Biochemist: The target is an IDEAL domain-containing protein from Bacillaceae: MYEKQYPNEGAVLFNQPEEKSSYGPMAEQVLKEAIFQFQRKKLMEKIDEALAAGNKPLFFKLSAQYNDLLKKYGA

The starting nanobody, numbered sequentially along its chain, is: QLQLVESGGGLVQAGGSLRLSCTASGSADDMGWFRQGPGKEREFVAYIDLKDGSTYYADSVKGRFTISRDNAKNTLYLQMNSLKSEDTAVYYCAALPTWGIYALVWGKGTRVTVSS

The predicted pose of the binder on its target:
Amino acid sequence: MYEKQYPNEGAVLFNQPEEKSSYGPMAEQVLKEAIFQFQRKKLMEKIDEALAAGNKPLFFKLSAQYNDLLKKYGA
Amino acid sequence: QLQLVESGGGLVQAGGSLRLSCTASGSADDMGWFRQGPGKEREFVAYIDLKDGSTYYADSVKGRFTISRDNAKNTLYLQMNSLKSEDTAVYYCAALPTWGIYALVWGKGTRVTVSS
């Protein structure tokens, strides 16, 4: 079983292309996923707060925003 | 499974009135209306708590729109008065079958077009 202990792994990290002059479709997809997960987490926090406060109109409104967020990102 | 069917959409002149209906095939704790205008995100319009009858409206429709329900018909209404061109949208009925987890049930929508 191998643990993290690679002097060459540090060198590999130095050799990674630091300057990427162009976006690829894969890099764009990673950014979209990160934005989605951040937005989803923030919205879930707001929904949990509305539940804890017993604020039914706010909970209803936020639930719709959550559904729309999932639809926007293909979920 | 709860199903929602909207009706009552159509073409109406600015300043006019229109009443939307939403018939539910089952019970829900909360219901409301949303709308989506051309090129816009879906926005909240009105909410009603089906147990105590309390209501809540988006600022853009307060004083012009009234949400109500006929429990005997299991039907939700949206009375829209003093209509403006910015009210043009597809209107969606939404319901929360069980209070808690955020799983709204949606109708297919009914189109309202307000002409000048």
């Amino acid at each position: 079983m191998y643990e993290k202990q690679y002097p060459n792994e540090g060198a590999v990290l130095f050799n990674q292309p630091e300057e990427k002059s162009s976006y690829g479709p894969m890099a764009e997809q990673v950014l979209k996923e990160a934005i989605f997960q951040f937005q989803r987490k923030k919205l879930m926090e707001k929904i949990d707060e509305a539940l804890a406060a017993g604020n039914k109109p706010l909970f209803f409104k936020l639930s719709a925003q959550y559904n729309d967020l999932l639809k926007k990102y293909g979920a | 499974q709860l199903q929602l069917v909207e009706s009552g959409g159509g073409l109406v002149q600015a300043g006019g009135s229109l009443r939307l209906s939403c018939t539910a095939s089952g019970s829900a704790d909360d219901m409301g209306w949303f709308r989506q205008g051309p090129g816009k995100e879906r926005e909240f319009v009105a909410y009603i708590d089906l147990k105590d009858g309390s209501t809540y409206y988006a600022d853009s429709v307060k004083g012009r729109f009234t949400i109500s329900r006929d429990n005997a018909k299991n039907t939700l209404y949206l009375q829209m008065n003093s209509l403006k061109s910015e009210d043009t949208a597809v209107y969606y009925c939404a319901a929360l079958p069980t209070w808690g987890i955020y799983a709204l049930v949606w109708g297919k929508g009914t189109r309202v077009t307000v002409s000048s």

Structural biologist: Every structure and binding outcome here is a computational prediction, with no assay behind it.

Biochemist: Binder Tyr56 rests against target Pro57. Does Y56D damage binding?

Structural biologist: It doesn't; predicted binding improves, and this variant becomes the reference. Asp56 still touches Pro57 and adds a salt bridge to target Lys61, which probably explains the gain.

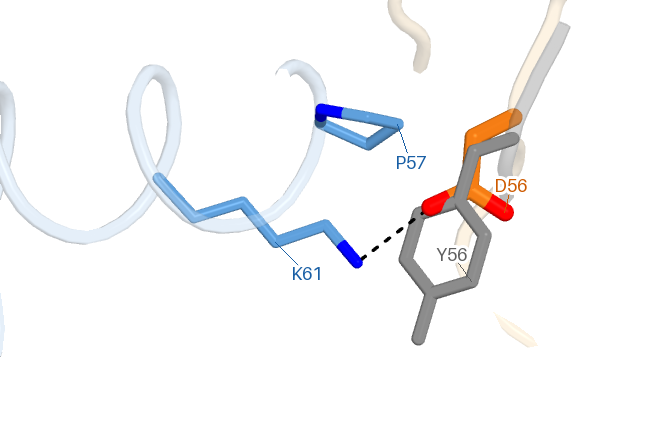
Y56D beside target Pro57 and Lys61, with the old side chain gray, the new one orange and target residues blue. In every panel, a dashed line is a polar contact in that particular model; the discussion ignores those that don't recur across predictions.

Biochemist: Binder Ala103 only grazes target Asn67. Does A103L bind more tightly or more loosely?

Structural biologist: More tightly, by prediction, so it becomes the reference. Leu103 reaches target Tyr66, and the backbone of binder Tyr102 gains a hydrogen bond to Asn67. The longer side chain may help seat the loop.

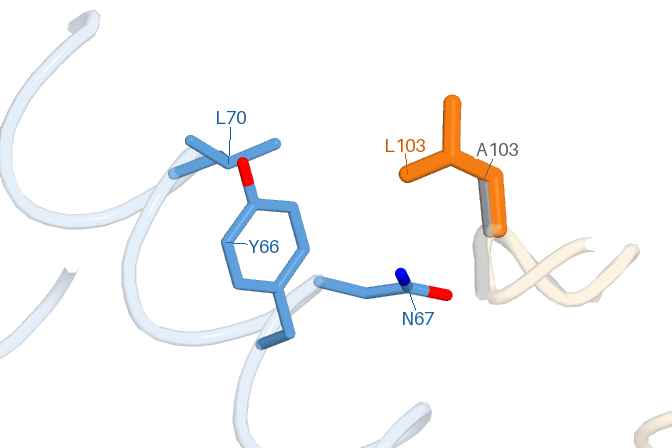
A103L with target Tyr66, Asn67 and Leu70.

Biochemist: Binder Leu96 lies against target Phe59 and Phe60. True or false: L96I boosts affinity.

Structural biologist: False; predicted affinity falls sharply. Ile96 touches both rings, but binder Trp99 loses target Leu51, Gly54 and Lys56. Branching next to the backbone may displace the loop.

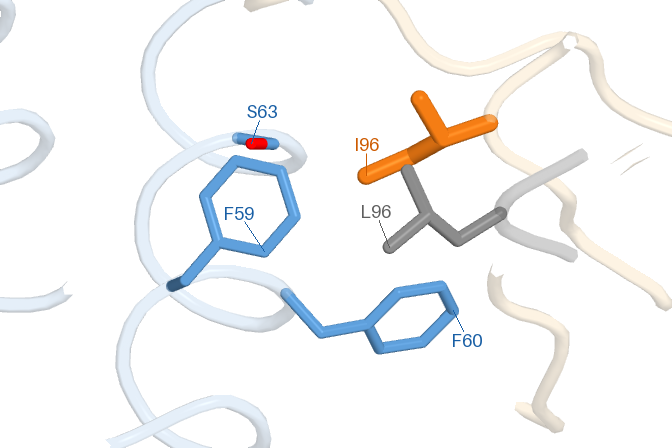
L96I with target Phe59, Phe60 and Ser63.

Biochemist: Binder Asp56 touches target Pro57 and pairs with Lys61. What is your verdict on D56E?

Structural biologist: Neutral; computed binding is flat, and the reference keeps aspartate. Glutamate makes both contacts, suggesting that charge matters more than length.

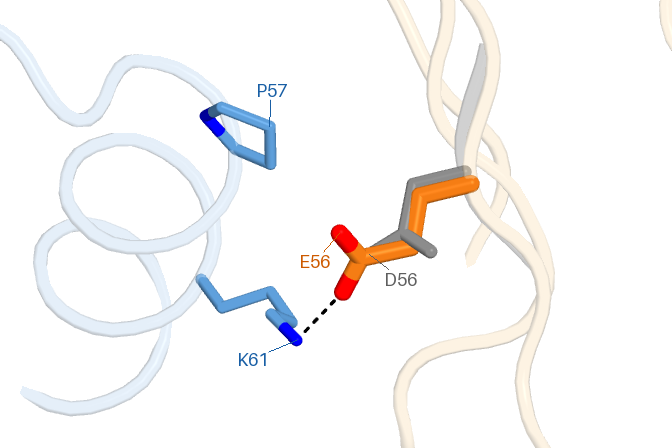
D56E with target Pro57 and Lys61.

Biochemist: Imagine replacing that same salt-bridging aspartate through D56S. How does affinity compare?

Structural biologist: It is predicted to be lower than the reference's. Serine keeps target Pro57 but loses the bridge to Lys61, again pointing to the value of the charge.

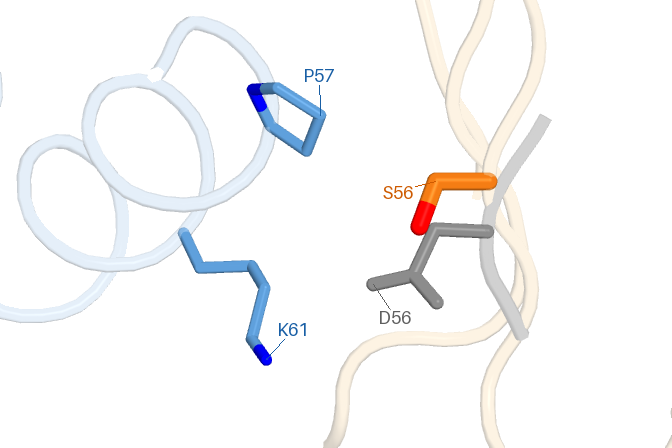
D56S with target Pro57 and Lys61.

Biochemist: Binder Gly100 brushes target Leu51 and Phe59, and binder Leu103 meets Tyr66. Binder Leu104 covers target Phe60, Ser63 and Ala64, with a backbone hydrogen bond to Asn67. Does G100S/L103V/L104H damage binding?

Structural biologist: It does; predicted binding suffers greatly. Ser100 and Val103 make no lasting contact. His104 keeps the packing and hydrogen-bonds to the Phe60 backbone, but loses the Asn67 bond. Burying a polar ring may be costly, though the three changes cannot be separated.

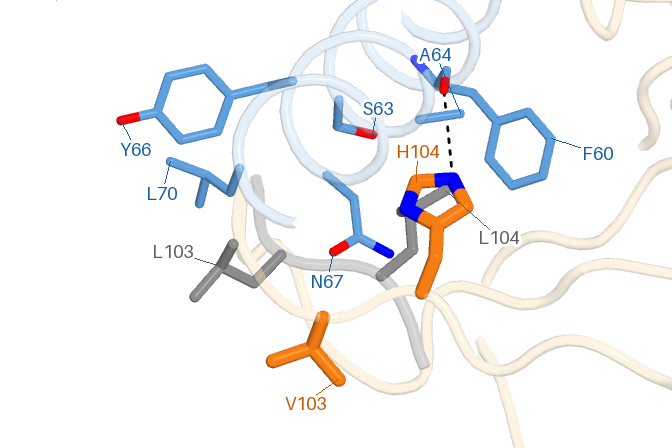
L104H and L103V with target Phe60, Ser63, Ala64, Tyr66 and Asn67.

Biochemist: With only that leucine over target Phe60 replaced, does L104Q bind more tightly or more loosely?

Structural biologist: More loosely, in the model. Gln104 merely skims target Asn67, and binder Leu103 loses target Tyr66. A polar amide seems poorly suited to this largely nonpolar patch.

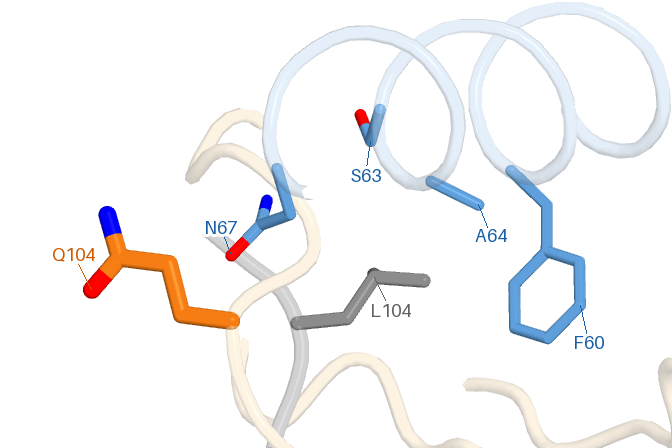
L104Q with target Phe60, Ser63, Ala64 and Asn67.

Biochemist: Binder Asp49 pairs with target Lys56, binder Tyr102 touches target Ile47, Ser63, Tyr66 and Asn67, and binder Leu103 shares Tyr66. True or false: D49S/Y102F/L103R boosts affinity.

Structural biologist: False; expected affinity goes down. Phe102 adds target Met44 and Phe59, but Ser49 loses the salt bridge and Arg103 leaves Tyr66. The missing bridge may contribute, but no change is isolated here.

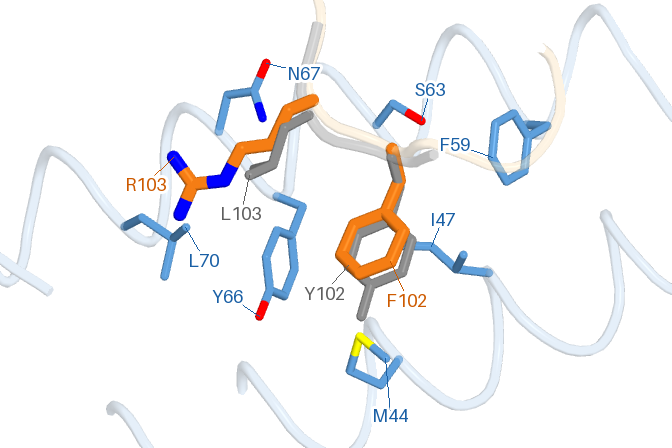
Y102F and L103R with target Met44, Ile47, Phe59, Tyr66 and Asn67.

Biochemist: Back to binder Leu104, over target Phe60, Ser63 and Ala64. What is your verdict on L104N?

Structural biologist: Unfavourable; predicted binding drops. Asn104 finds no stable contact, and binder Tyr102 loses its backbone bond to target Asn67. As with glutamine, lost hydrophobic packing is the likely cause.

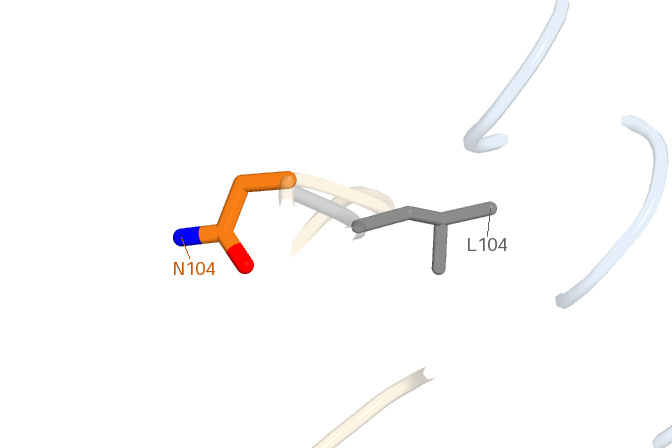
L104N, with the old binder laid onto the new pose.

Biochemist: Binder Leu96 contacts target Phe59 and Phe60, binder Ile101 grazes Phe59, and binder Leu103 meets target Tyr66. Imagine L96N/I101S/L103F. How does affinity compare?

Structural biologist: Predicted affinity is higher, and all three changes enter the reference. Asn96 keeps Phe60, Ser101 stays peripheral, and Phe103 spans target Tyr66 and Leu70. The broader ring might help, but none of the three can take sole credit.

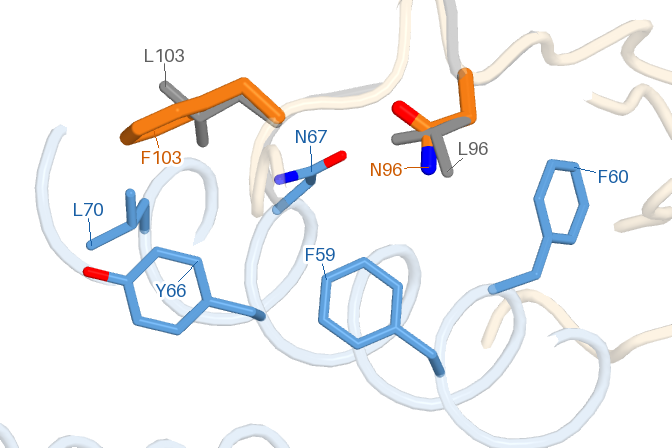
L103F and L96N with target Phe59, Phe60, Tyr66 and Leu70.

Biochemist: Binder Met31 skims target Phe60, binder Asp56 pairs with target Lys61, and binder Gly100 brushes target Leu51 and Phe59. Does M31W/D56W/G100E damage binding?

Structural biologist: It does; modelled binding suffers. Trp31 remains marginal, Glu100 holds no contact, and Trp56 trades the salt bridge for packing against target Lys56 and Pro57. That fits the earlier preference for an acid, although the other changes may contribute.

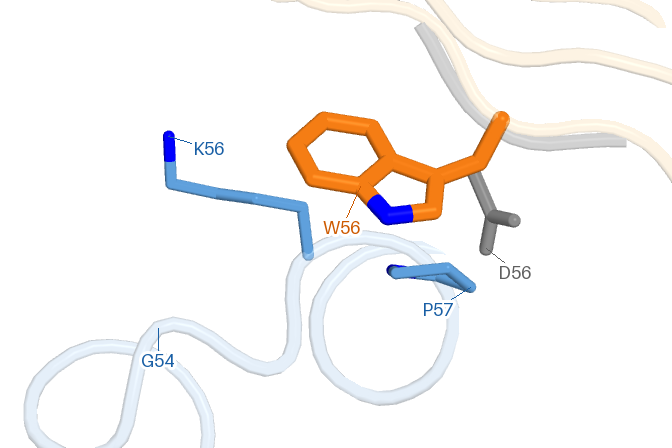
D56W with target Gly54, Lys56 and Pro57, the old binder laid onto the new pose.

Biochemist: Binder Tyr47 lies across target Lys56, Pro57 and Phe60. Does Y47L bind more tightly or more loosely?

Structural biologist: Far more loosely, by prediction. Leucine touches the same residues, but binder Asn96 loses Phe60 and binder Tyr102 loses its bond to target Asn67. The flat ring may set a fit that leucine cannot reproduce.

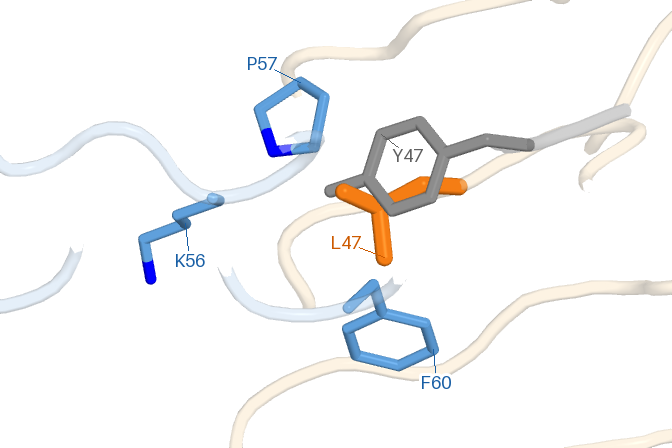
Y47L with target Lys56, Pro57 and Phe60.

Biochemist: Binder Asp30 sits against target Phe60. True or false: D30K boosts affinity.

Structural biologist: False; computed affinity drops steeply. Lys30 touches target Lys56, Phe59 and Phe60, while binder Trp99 loses target Leu51. A long, positive side chain beside Lys56 may disturb the surrounding packing.

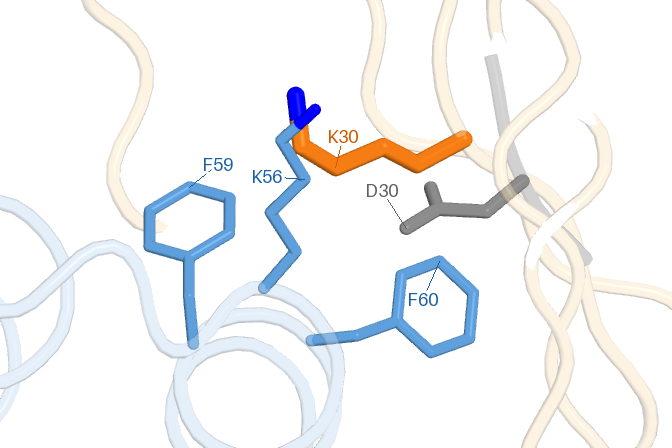
D30K with target Lys56, Phe59 and Phe60.

Biochemist: Binder Tyr102 contacts target Met44, Ile47, Phe59 and Tyr66, and hydrogen-bonds to Asp48 and, through its backbone, Asn67. What is your verdict on Y102S?

Structural biologist: Neutral; predicted binding is level, and the reference keeps tyrosine. Serine retains only Ile47 and the backbone bond. Perhaps the backbone matters more than the ring, but the contacts don't explain why so much packing is dispensable.

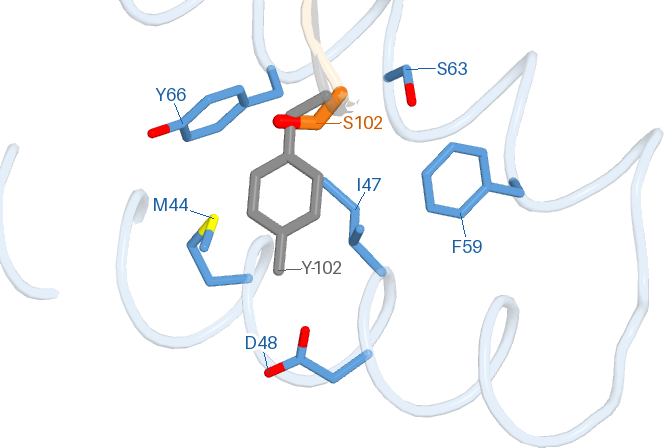
Y102S with target Met44, Ile47, Asp48, Phe59 and Tyr66.

Biochemist: Binder Leu104 still covers target Phe60, Ser63 and Ala64. Imagine L104Y. How does affinity compare?

Structural biologist: It is predicted to be much lower. Tyr104 gains target Phe59 but leaves Ala64, and both it and binder Trp106 lose hydrogen bonds to target Asn67. The ring is probably too bulky for this site.

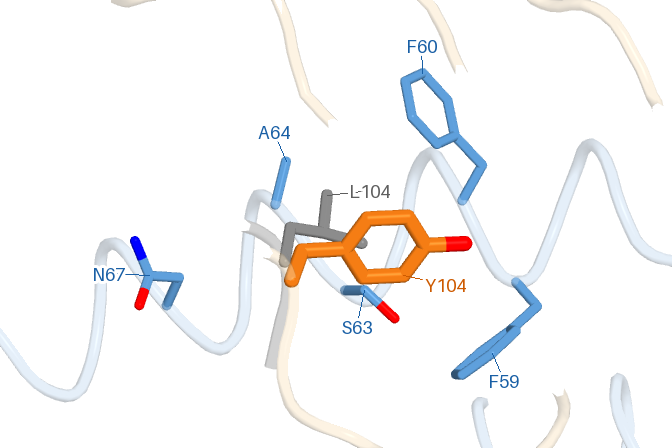
L104Y with target Phe59, Phe60, Ser63, Ala64 and Asn67.

Biochemist: Binder Phe103 rests on target Tyr66 and Leu70. Does F103E damage binding?

Structural biologist: It doesn't; modelled binding is stable, and the reference stays as it is. Glu103 only grazes target Asn67, so the ring's packing seems unnecessary and may not explain the earlier gain from L96N/I101S/L103F.

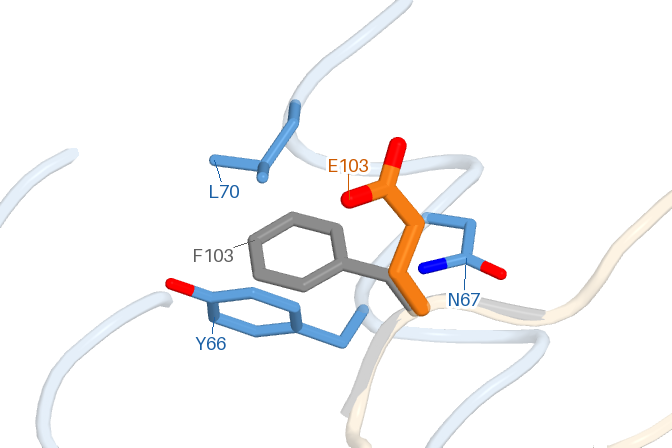
F103E with target Tyr66, Asn67 and Leu70.

Biochemist: Binder Gly32 brushes target Phe60, binder Ser101 skims target Phe59 and Ser63, and binder Phe103 covers target Tyr66 and Leu70. Does G32V/S101A/F103S bind more tightly or more loosely?

Structural biologist: Much more loosely, in the prediction. Val32 presses on Phe60, Ala101 and Ser103 make only glancing contacts, and binder Arg42 loses its salt bridge to target Asp68. Valine may crowd a space that glycine leaves open, though its effect is not isolated.

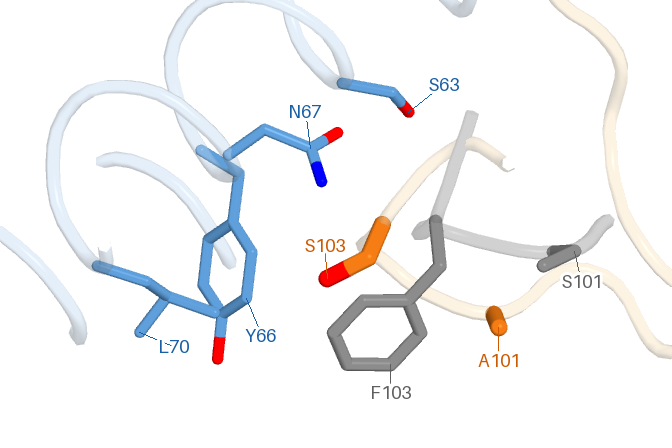
F103S and S101A with target Ser63, Tyr66, Asn67 and Leu70.

Biochemist: Binder Trp99 spreads over target Leu51, Gly54, Lys56 and Phe59. True or false: W99D boosts affinity.

Structural biologist: False; predicted affinity falls a long way. Asp99 has no persistent contact with the target. A small, charged group presumably cannot replace the indole's broad nonpolar surface.

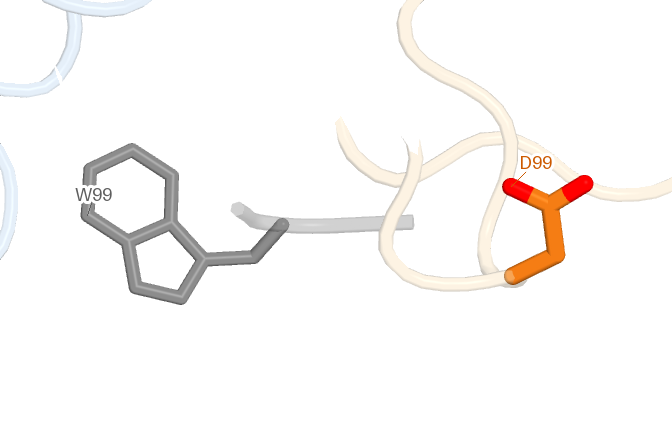
W99D, with the old binder laid onto the new pose.

Biochemist: Which design is best overall?

Structural biologist: The variant carrying Y56D/L96N/I101S/A103F relative to the start. It is predicted to bind far better than the starting nanobody, with moderate confidence in the modelled interface.

Its sequence is: QLQLVESGGGLVQAGGSLRLSCTASGSADDMGWFRQGPGKEREFVAYIDLKDGSTDYADSVKGRFTISRDNAKNTLYLQMNSLKSEDTAVYYCAANPTWGSYFLVWGKGTRVTVSS

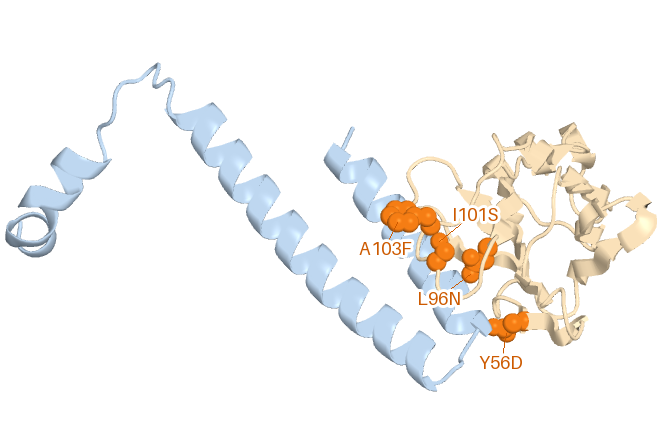
The final complex, with the target pale blue, the binder pale orange and side chains that differ from the start as orange spheres.

Biochemist: What does this target want from a binder?

Structural biologist: The predictions favour well-fitted nonpolar packing on the helical surface around target Phe59 and Phe60. On the binder, that means aromatic Tyr47, broad Trp99 and compact, hydrophobic Leu104. They also favour an acid of either length at binder position 56, facing target Lys61. The best design keeps salt bridges from binder Asp49 and Arg42 to target Lys56 and Asp68, respectively, along with hydrogen bonds to target Asn67, though their separate contributions are untested.

Binder positions 102 and 103 appear more forgiving, accepting serine and glutamate respectively despite the lost packing. The predictions argue against polar or bulky replacements for binder Leu104, and against leucine at 47, aspartate at 99, isoleucine at 96 and lysine at 30. Enlarging binder Gly32 is also suspect, although that evidence comes only from a combined change.